# Mutating a minibinder against the MHD1 domain of C11E3.02c

The target was the MHD1 domain of the uncharacterized protein C11E3.02c from Schizosaccharomyces pombe.

Target sequence: KDMLEIYSDLKQMIHVLQEYHNEEYRIGSFEGFFQPFIDSWLDNVEASAEQWFLRSLEKDNFDENSSEGQYSSSIVDLFHAFHQAFRTLEGFEWEDDLANARFFTRFFRVIYIVLSKYTQWT

Starting binder: MSEKLKEIFKAMEPDAEESKEAYVFYHLAKGAVDAIENLLSEEDVLKVVKKRDKLARGEVSEKEYKAYVERILEANQ

A model of the two together, with the target as the first chain:
């Protein structure tokens, strides 16, 4: 079972217990245990995006004689992949607002870097 | 945002009638990339992203969004 799936299951259980006991809990120390796994997941997103970018460049270069459009459909596919990763990050429902802001900023910085490289190549 | 990035985003723009979720994400990403290019702090980037999401959902006007972003940019000078 994936550590991030375990995180999601435990978070749901903690929220149920909080509602049942009608008590306020800080779950920040619980979340803190999983923060390195979120960081690692973001590392994987960055690596995947660079691979998708490289494949986009190869497709654009090799298909000159095809009826492909002016911008490669590969950039649309790349954005779809970013959207799926975004949904996963949202799904963690991280409650520490500052850490969550850091995660999303890092994610969007990956998008900026990859798209900037794409514009420089073309 | 640079002109080449604007062209890339225009090419990636989804049809809101086909997928409203994709359209909302598109505008979030566009706003975040613009803020990052202007070297805003992580906290301010998230503020811009959240306000852009409201713009895409119709909860704020384009005029309100632009004024909000301008205030954030001015505060960071």
């Amino acid at each position: 079972k994936d550590m991030l799936e375990i995180y999601s299951d435990l978070k749901q259980m903690i929220h149920v217990l909080q509602e049942y006991h009608n008590e306020e809990y800080r779950i920040g120390s619980f979340e803190g245990f999983f923060q390195p796994f979120i960081d690692s997941w973001l590392d994987n997103v960055e690596a995947s995006a660079e691979q998708w970018f490289l494949r986009s460049l190869e497709k654009d270069n090799f298909d000159e004689n095809s009826s492909e459009g002016q911008y490669s459909s590969s950039i649309v596919d790349l954005f779809h992949a970013f959207h799926q990763a975004f949904r996963t990050l949202e799904g963690f429902e991280w409650e520490d607002d500052l850490a969550n802001a850091r995660f999303f900023t890092r994610f969007f910085r990956v998008i900026y870097i990859v798209l900037s490289k794409y514009t420089q190549w073309t | 945002m640079s002109e080449k990035l604007k062209e890339i985003f225009k090419a990636m723009e989804p049809d809101a009638e086909e997928s409203k979720e994709a359209y909302v994400f598109y505008h979030l990403a566009k706003g975040a990339v613009d803020a990052i290019e202007n070297l805003l702090s992580e906290e301010d980037v998230l503020k811009v992203v959240k306000k852009r999401d409201k713009l895409a959902r119709g909860e704020v006007s384009e005029k309100e969004y632009k004024a909000y972003v301008e205030r954030i940019l001015e505060a960071n000078q």

All structures were computer models, and every effect on binding was predicted from them rather than measured.

1. Mutating the binder's phenylalanine 25 to isoleucine was strongly disfavored by the calculation. From helix 2, the ring had nestled among the target's Phe82, His83, Phe86 and Phe107, an aromatic patch that a smaller, branched side chain probably could not fill. The variant could not be placed reliably, and the starting design remained the parent, the best design so far.

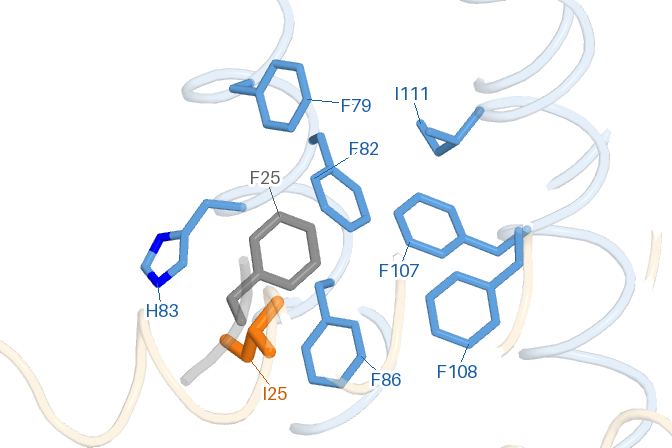
Phenylalanine 25 to isoleucine, with the old side chain gray, the new one orange, and target residues including Phe82, Phe86 and Phe107 blue. In every panel, a dashed line is a polar contact in that particular model; some don't hold up in repeat predictions, and the text doesn't count them.

2. Changing leucine 5 to isoleucine made no appreciable difference to the calculation. This helix 1 residue kept the target's Tyr112 but lost Leu115 and Thr119. A new salt bridge between binder Glu42 and target Arg102 may have compensated. The parent stayed.

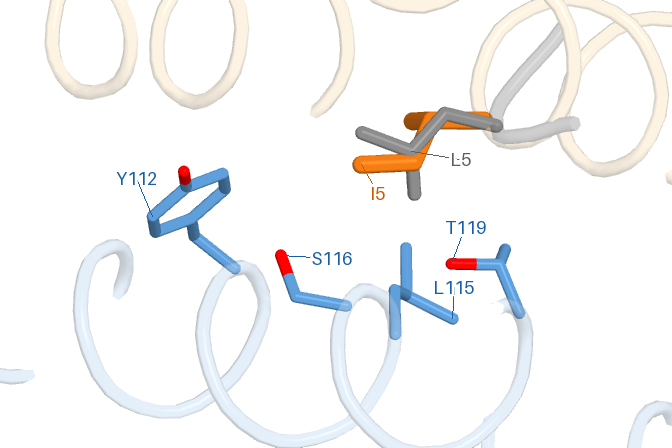
Leucine 5 to isoleucine beside target Tyr112, Leu115 and Thr119.

3. Alanine 11 to glycine, glutamate 21 to aspartate, isoleucine 36 to valine and glutamate 42 to aspartate together came out level with the parent and were not kept. The shorter side chains did much the same work: Asp21 still paired with target Arg87, and Asp42 still met target Arg102 and Thr105. Gly11 gave up target Tyr71, while Val36 lost target Phe108 but retained Arg109 and Tyr112.

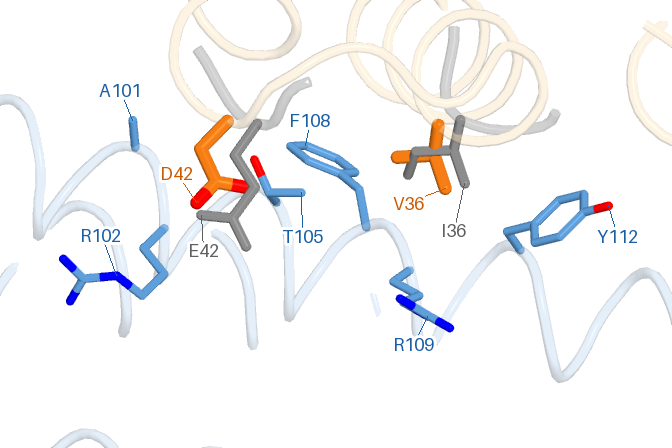
Isoleucine 36 to valine and glutamate 42 to aspartate near target Arg102, Thr105, Phe108 and Tyr112.

4. Isoleucine 8 to leucine, leucine 28 to alanine and alanine 32 to glycine were favored as a set, giving a new parent. On helix 1, Leu8 kept the target's Tyr71, Ile75 and Tyr118 and added Leu115 and Thr119. On helix 2, Ala28 and Gly32 now only grazed target Phe86 and Phe108. Leucine's different branching or reduced bulk on helix 2 could have helped, but neither was tested alone.

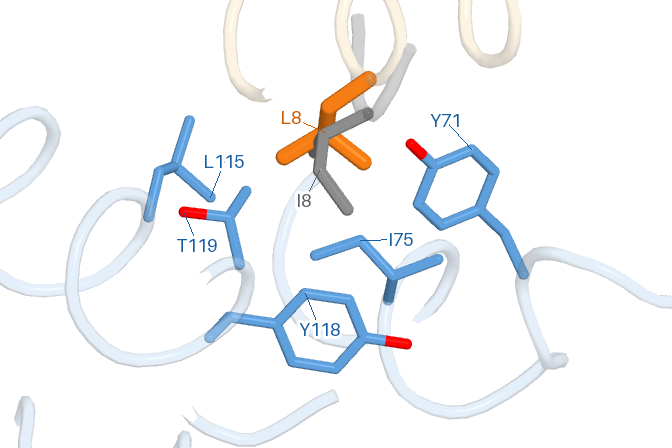
Isoleucine 8 to leucine among target Tyr71, Ile75, Leu115, Tyr118 and Thr119.

5. A variant combining glutamate 7 to phenylalanine, alanine 11 to leucine, glutamate 21 to tryptophan and glutamate 42 to serine was disfavored and dropped. The binder shifted, and position 21 traded its salt bridge with target Arg87 for contacts with Asn100, Ala101 and Phe104. Binder Phe7 found no lasting partner. Losing the charge pair may have contributed to the shift.

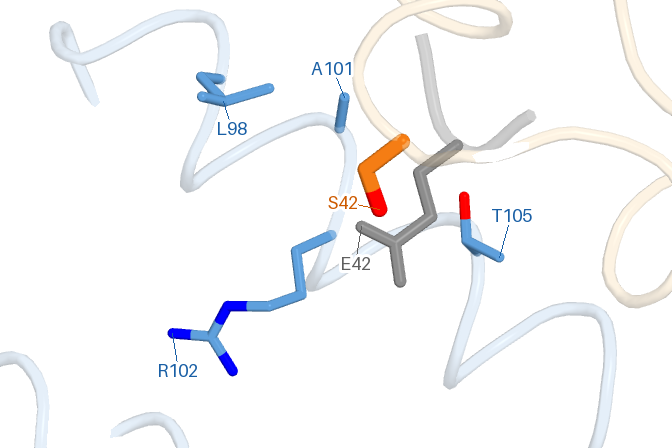
Glutamate 42 to serine near target Ala101, Arg102 and Thr105.

6. Leucine 8 to glutamate, alanine 11 to leucine, glutamate 21 to serine and phenylalanine 25 to tryptophan were heavily disfavored together, so the parent stood. No dependable bound structure emerged. Plausible causes included a charge at a hydrophobic site, the removal of target Arg87's acidic partner, and an oversized ring at binder position 25.

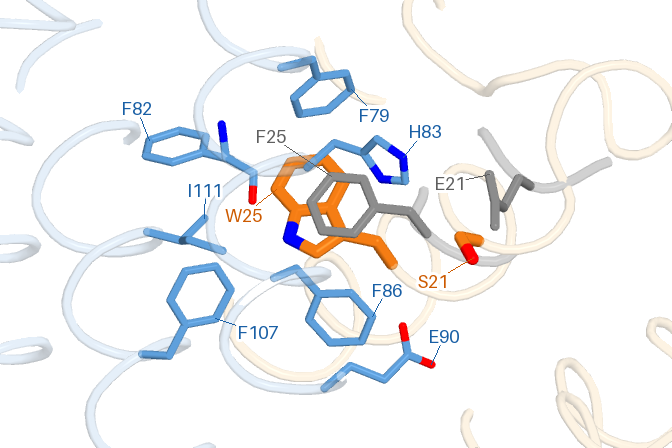
Phenylalanine 25 to tryptophan and glutamate 21 to serine near target Phe82, His83, Phe86 and Phe107.

7. Leucine 5 to isoleucine, tried on the current parent, was probably disfavored and was not adopted. The side chain again held target Tyr112 and lost Leu115. Branching closer to the backbone may have limited its reach in this setting.

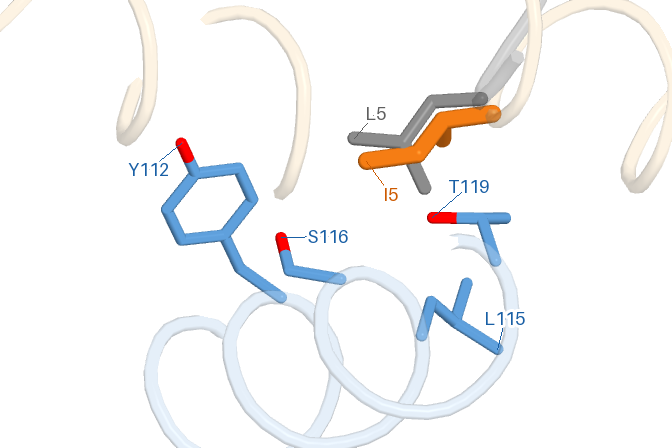
Leucine 5 to isoleucine with target Tyr112, Leu115 and Ser116.

8. With leucine 5 to isoleucine, glutamate 7 to lysine and valine 49 to alanine, the calculation showed no preference, and the parent remained. Ile5 lost target Leu115, perhaps offset by a salt bridge from Lys7 to target Glu68. On helix 3, even the small Ala49 reached target Phe108.

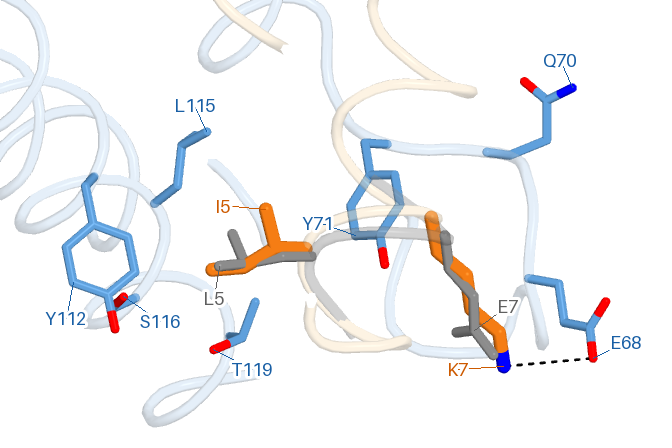
Leucine 5 to isoleucine and glutamate 7 to lysine near target Glu68, Tyr71, Tyr112 and Leu115.

9. Mutating glutamate 37 to alanine was favored by the calculation, and this variant became the parent. Both side chains lay against target Tyr112 from helix 2, but a methyl group probably suited the ring better than a carboxylate, which is costly to shield from water. Binder Lys4 also gained a hydrogen bond to the backbone of target Thr122.

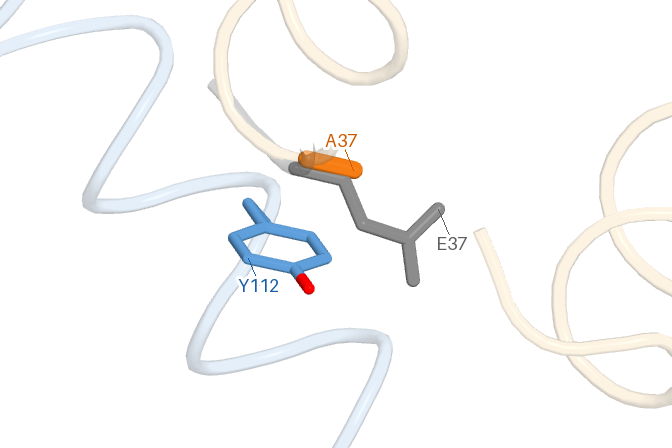
Glutamate 37 to alanine beside target Tyr112.

10. Lysine 4 to glycine, leucine 46 to phenylalanine and valine 49 to alanine were jointly neither favored nor disfavored, and were set aside. Gly4 largely let go of target Thr119 and lost the bond to Thr122. Phe46 met the same target residues as leucine, Ala101 and Phe104, and Ala49 kept target Phe108.

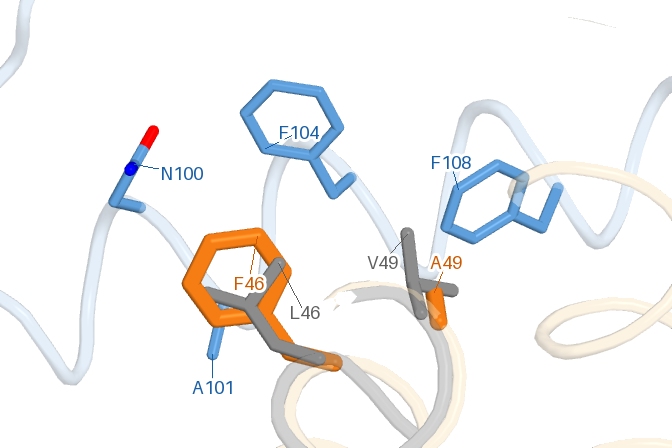
Leucine 46 to phenylalanine and valine 49 to alanine near target Ala101, Phe104 and Phe108.

11. The combination of leucine 5 to isoleucine, leucine 46 to phenylalanine, aspartate 53 to glutamine and leucine 55 to methionine was slightly favored and became the parent. On helix 3, Asp53 had sat near the target's negatively charged Glu90, whereas neutral Gln53 hydrogen-bonded to it. Phe46 added target Asn100, Ile5 this time reached target Leu115 and Ser116, and Met55 made no consistent contact. Relief of charge repulsion was a plausible benefit, although no variant isolated it.

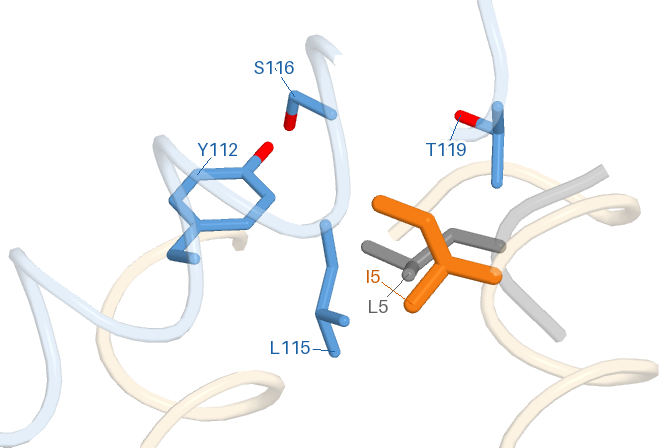
Leucine 5 to isoleucine alongside target Tyr112, Leu115 and Ser116.

12. Glycine 32 to valine, glutamate 42 to tyrosine, valine 45 to arginine and lysine 50 to isoleucine produced a disfavored variant, which was discarded. Val32 gained contact with target Phe108, but Ile50 could not keep lysine's salt bridge to target Glu90. Tyr42 only brushed target Arg102 and Thr105, and Arg45 had no stable partner. The losses apparently outweighed the added packing.

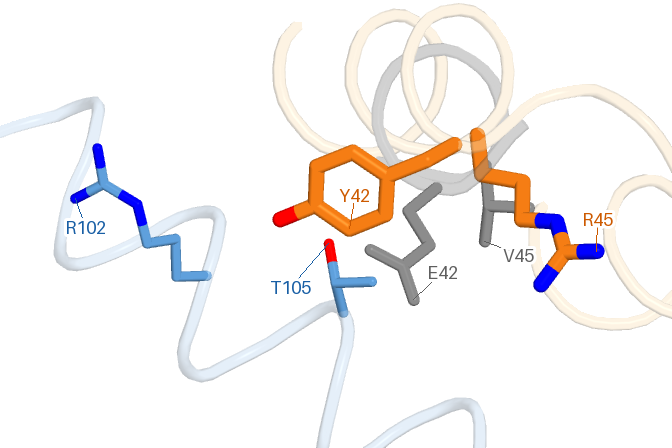
Glutamate 42 to tyrosine and valine 45 to arginine near target Arg102 and Thr105, with the old binder overlaid on the new pose.

13. Switching glutamate 42 to lysine left the calculation essentially unmoved, and the parent was retained. Lysine rested against target Arg102 and Thr105 as glutamate had, suggesting that charge mattered little at this helix 3 position.

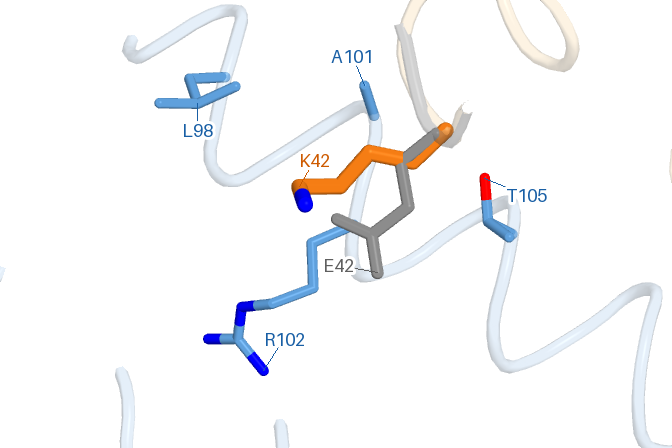
Glutamate 42 to lysine beside target Arg102 and Thr105.

14. Methionine 12 to tryptophan, glutamate 21 to leucine and alanine 29 to methionine were disfavored as a group and left behind. Trp12 and Met29 both reached target His83, but Leu21 lost the salt bridge to target Arg87, and binder Phe25 lost target Phe82 and Phe107. The added bulk may have nudged that ring from its seat.

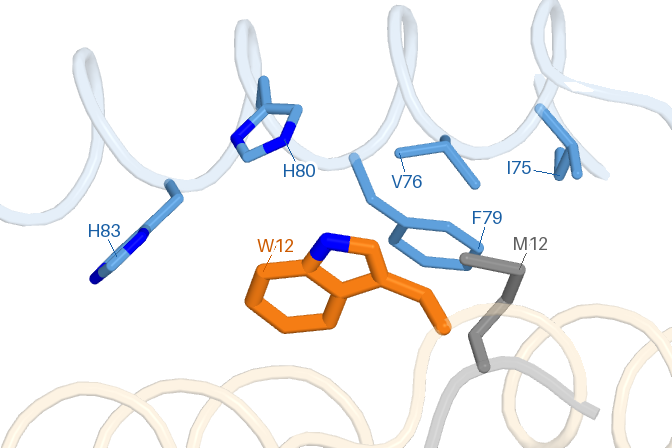
Methionine 12 to tryptophan near target Val76, Phe79 and His83.

15. For methionine 12 to threonine, alanine 37 to tryptophan, glutamate 43 to asparagine and valine 49 to tyrosine, the calculation gave a near tie, leaving the parent in place. Thr12 kept target Val76 and Phe79, Trp37 kept target Tyr112, and Asn43 loosened from target Leu98. Tyr49 added the target's Phe86 and Phe104 and a hydrogen bond to Glu90. The contacts did not reveal why this brought no gain.

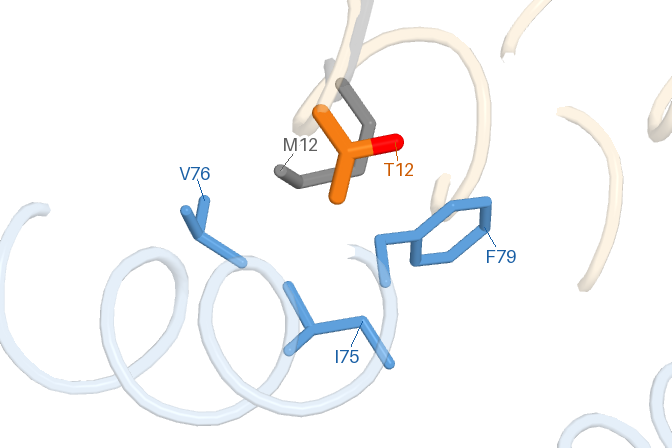
Methionine 12 to threonine beside target Ile75, Val76 and Phe79.

16. Lysine 4 to glycine, isoleucine 5 to leucine and leucine 8 to isoleucine were together about neutral in the calculation and were not carried forward. Gly4 retained only glancing contacts, but Leu5 held target Tyr112 and Leu115, and Ile8 met target Tyr71, Ile75, Phe79 and Thr119. Either isomer seemed able to cover this largely hydrophobic surface.

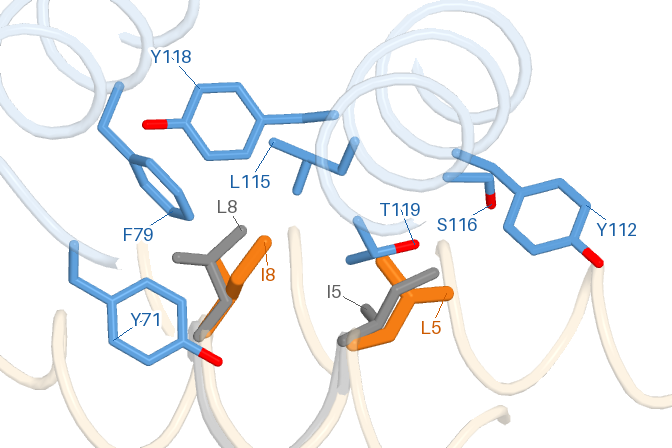
Leucine 8 to isoleucine and isoleucine 5 to leucine near target Tyr71, Phe79, Tyr112 and Leu115.

The best design overall was variant 11, which also carried the mutations of variants 4 and 9. The calculation strongly favored it over the start, and its interface was predicted with confidence.

Final binder: MSEKIKELFKAMEPDAEESKEAYVFYHAAKGGVDAIANLLSEEDVFKVVKKRQKMARGEVSEKEYKAYVERILEANQ

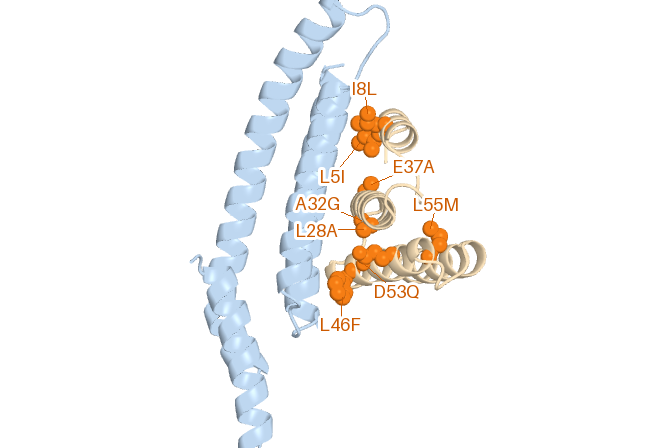
The final complex, with the target pale blue, the binder pale orange and side chains that differ from the start as orange spheres.

Against this target, the predictions favored a hydrophobic binder face with well-matched polar partners. Binder Phe25 occupied the target's aromatic patch of Phe82, His83, Phe86 and Phe107. Leucine or isoleucine at binder positions 5 and 8, with Phe9 and Met12, covered target Ile75, Phe79, Leu115 and Tyr118. Binder Val33, Ile36 and Ala37 gathered around target Tyr112, and removing the acid at position 37 gave the only gain traceable to a single mutation. Hydrophobic residues at binder positions 46 and 49 met target Phe104 and Phe108.

On the less direct evidence of combined mutations, the predictions also favored small residues at binder positions 28 and 32, an acid at 21 for target Arg87, and Lys50 and neutral Gln53 facing target Glu90. Binder position 42 accepted either charge. The calculations argued against replacing binder Phe25 or crowding it with bulky neighbors, putting a charge at position 8, and exchanging the salt bridges at 21 and 50 for hydrophobic side chains.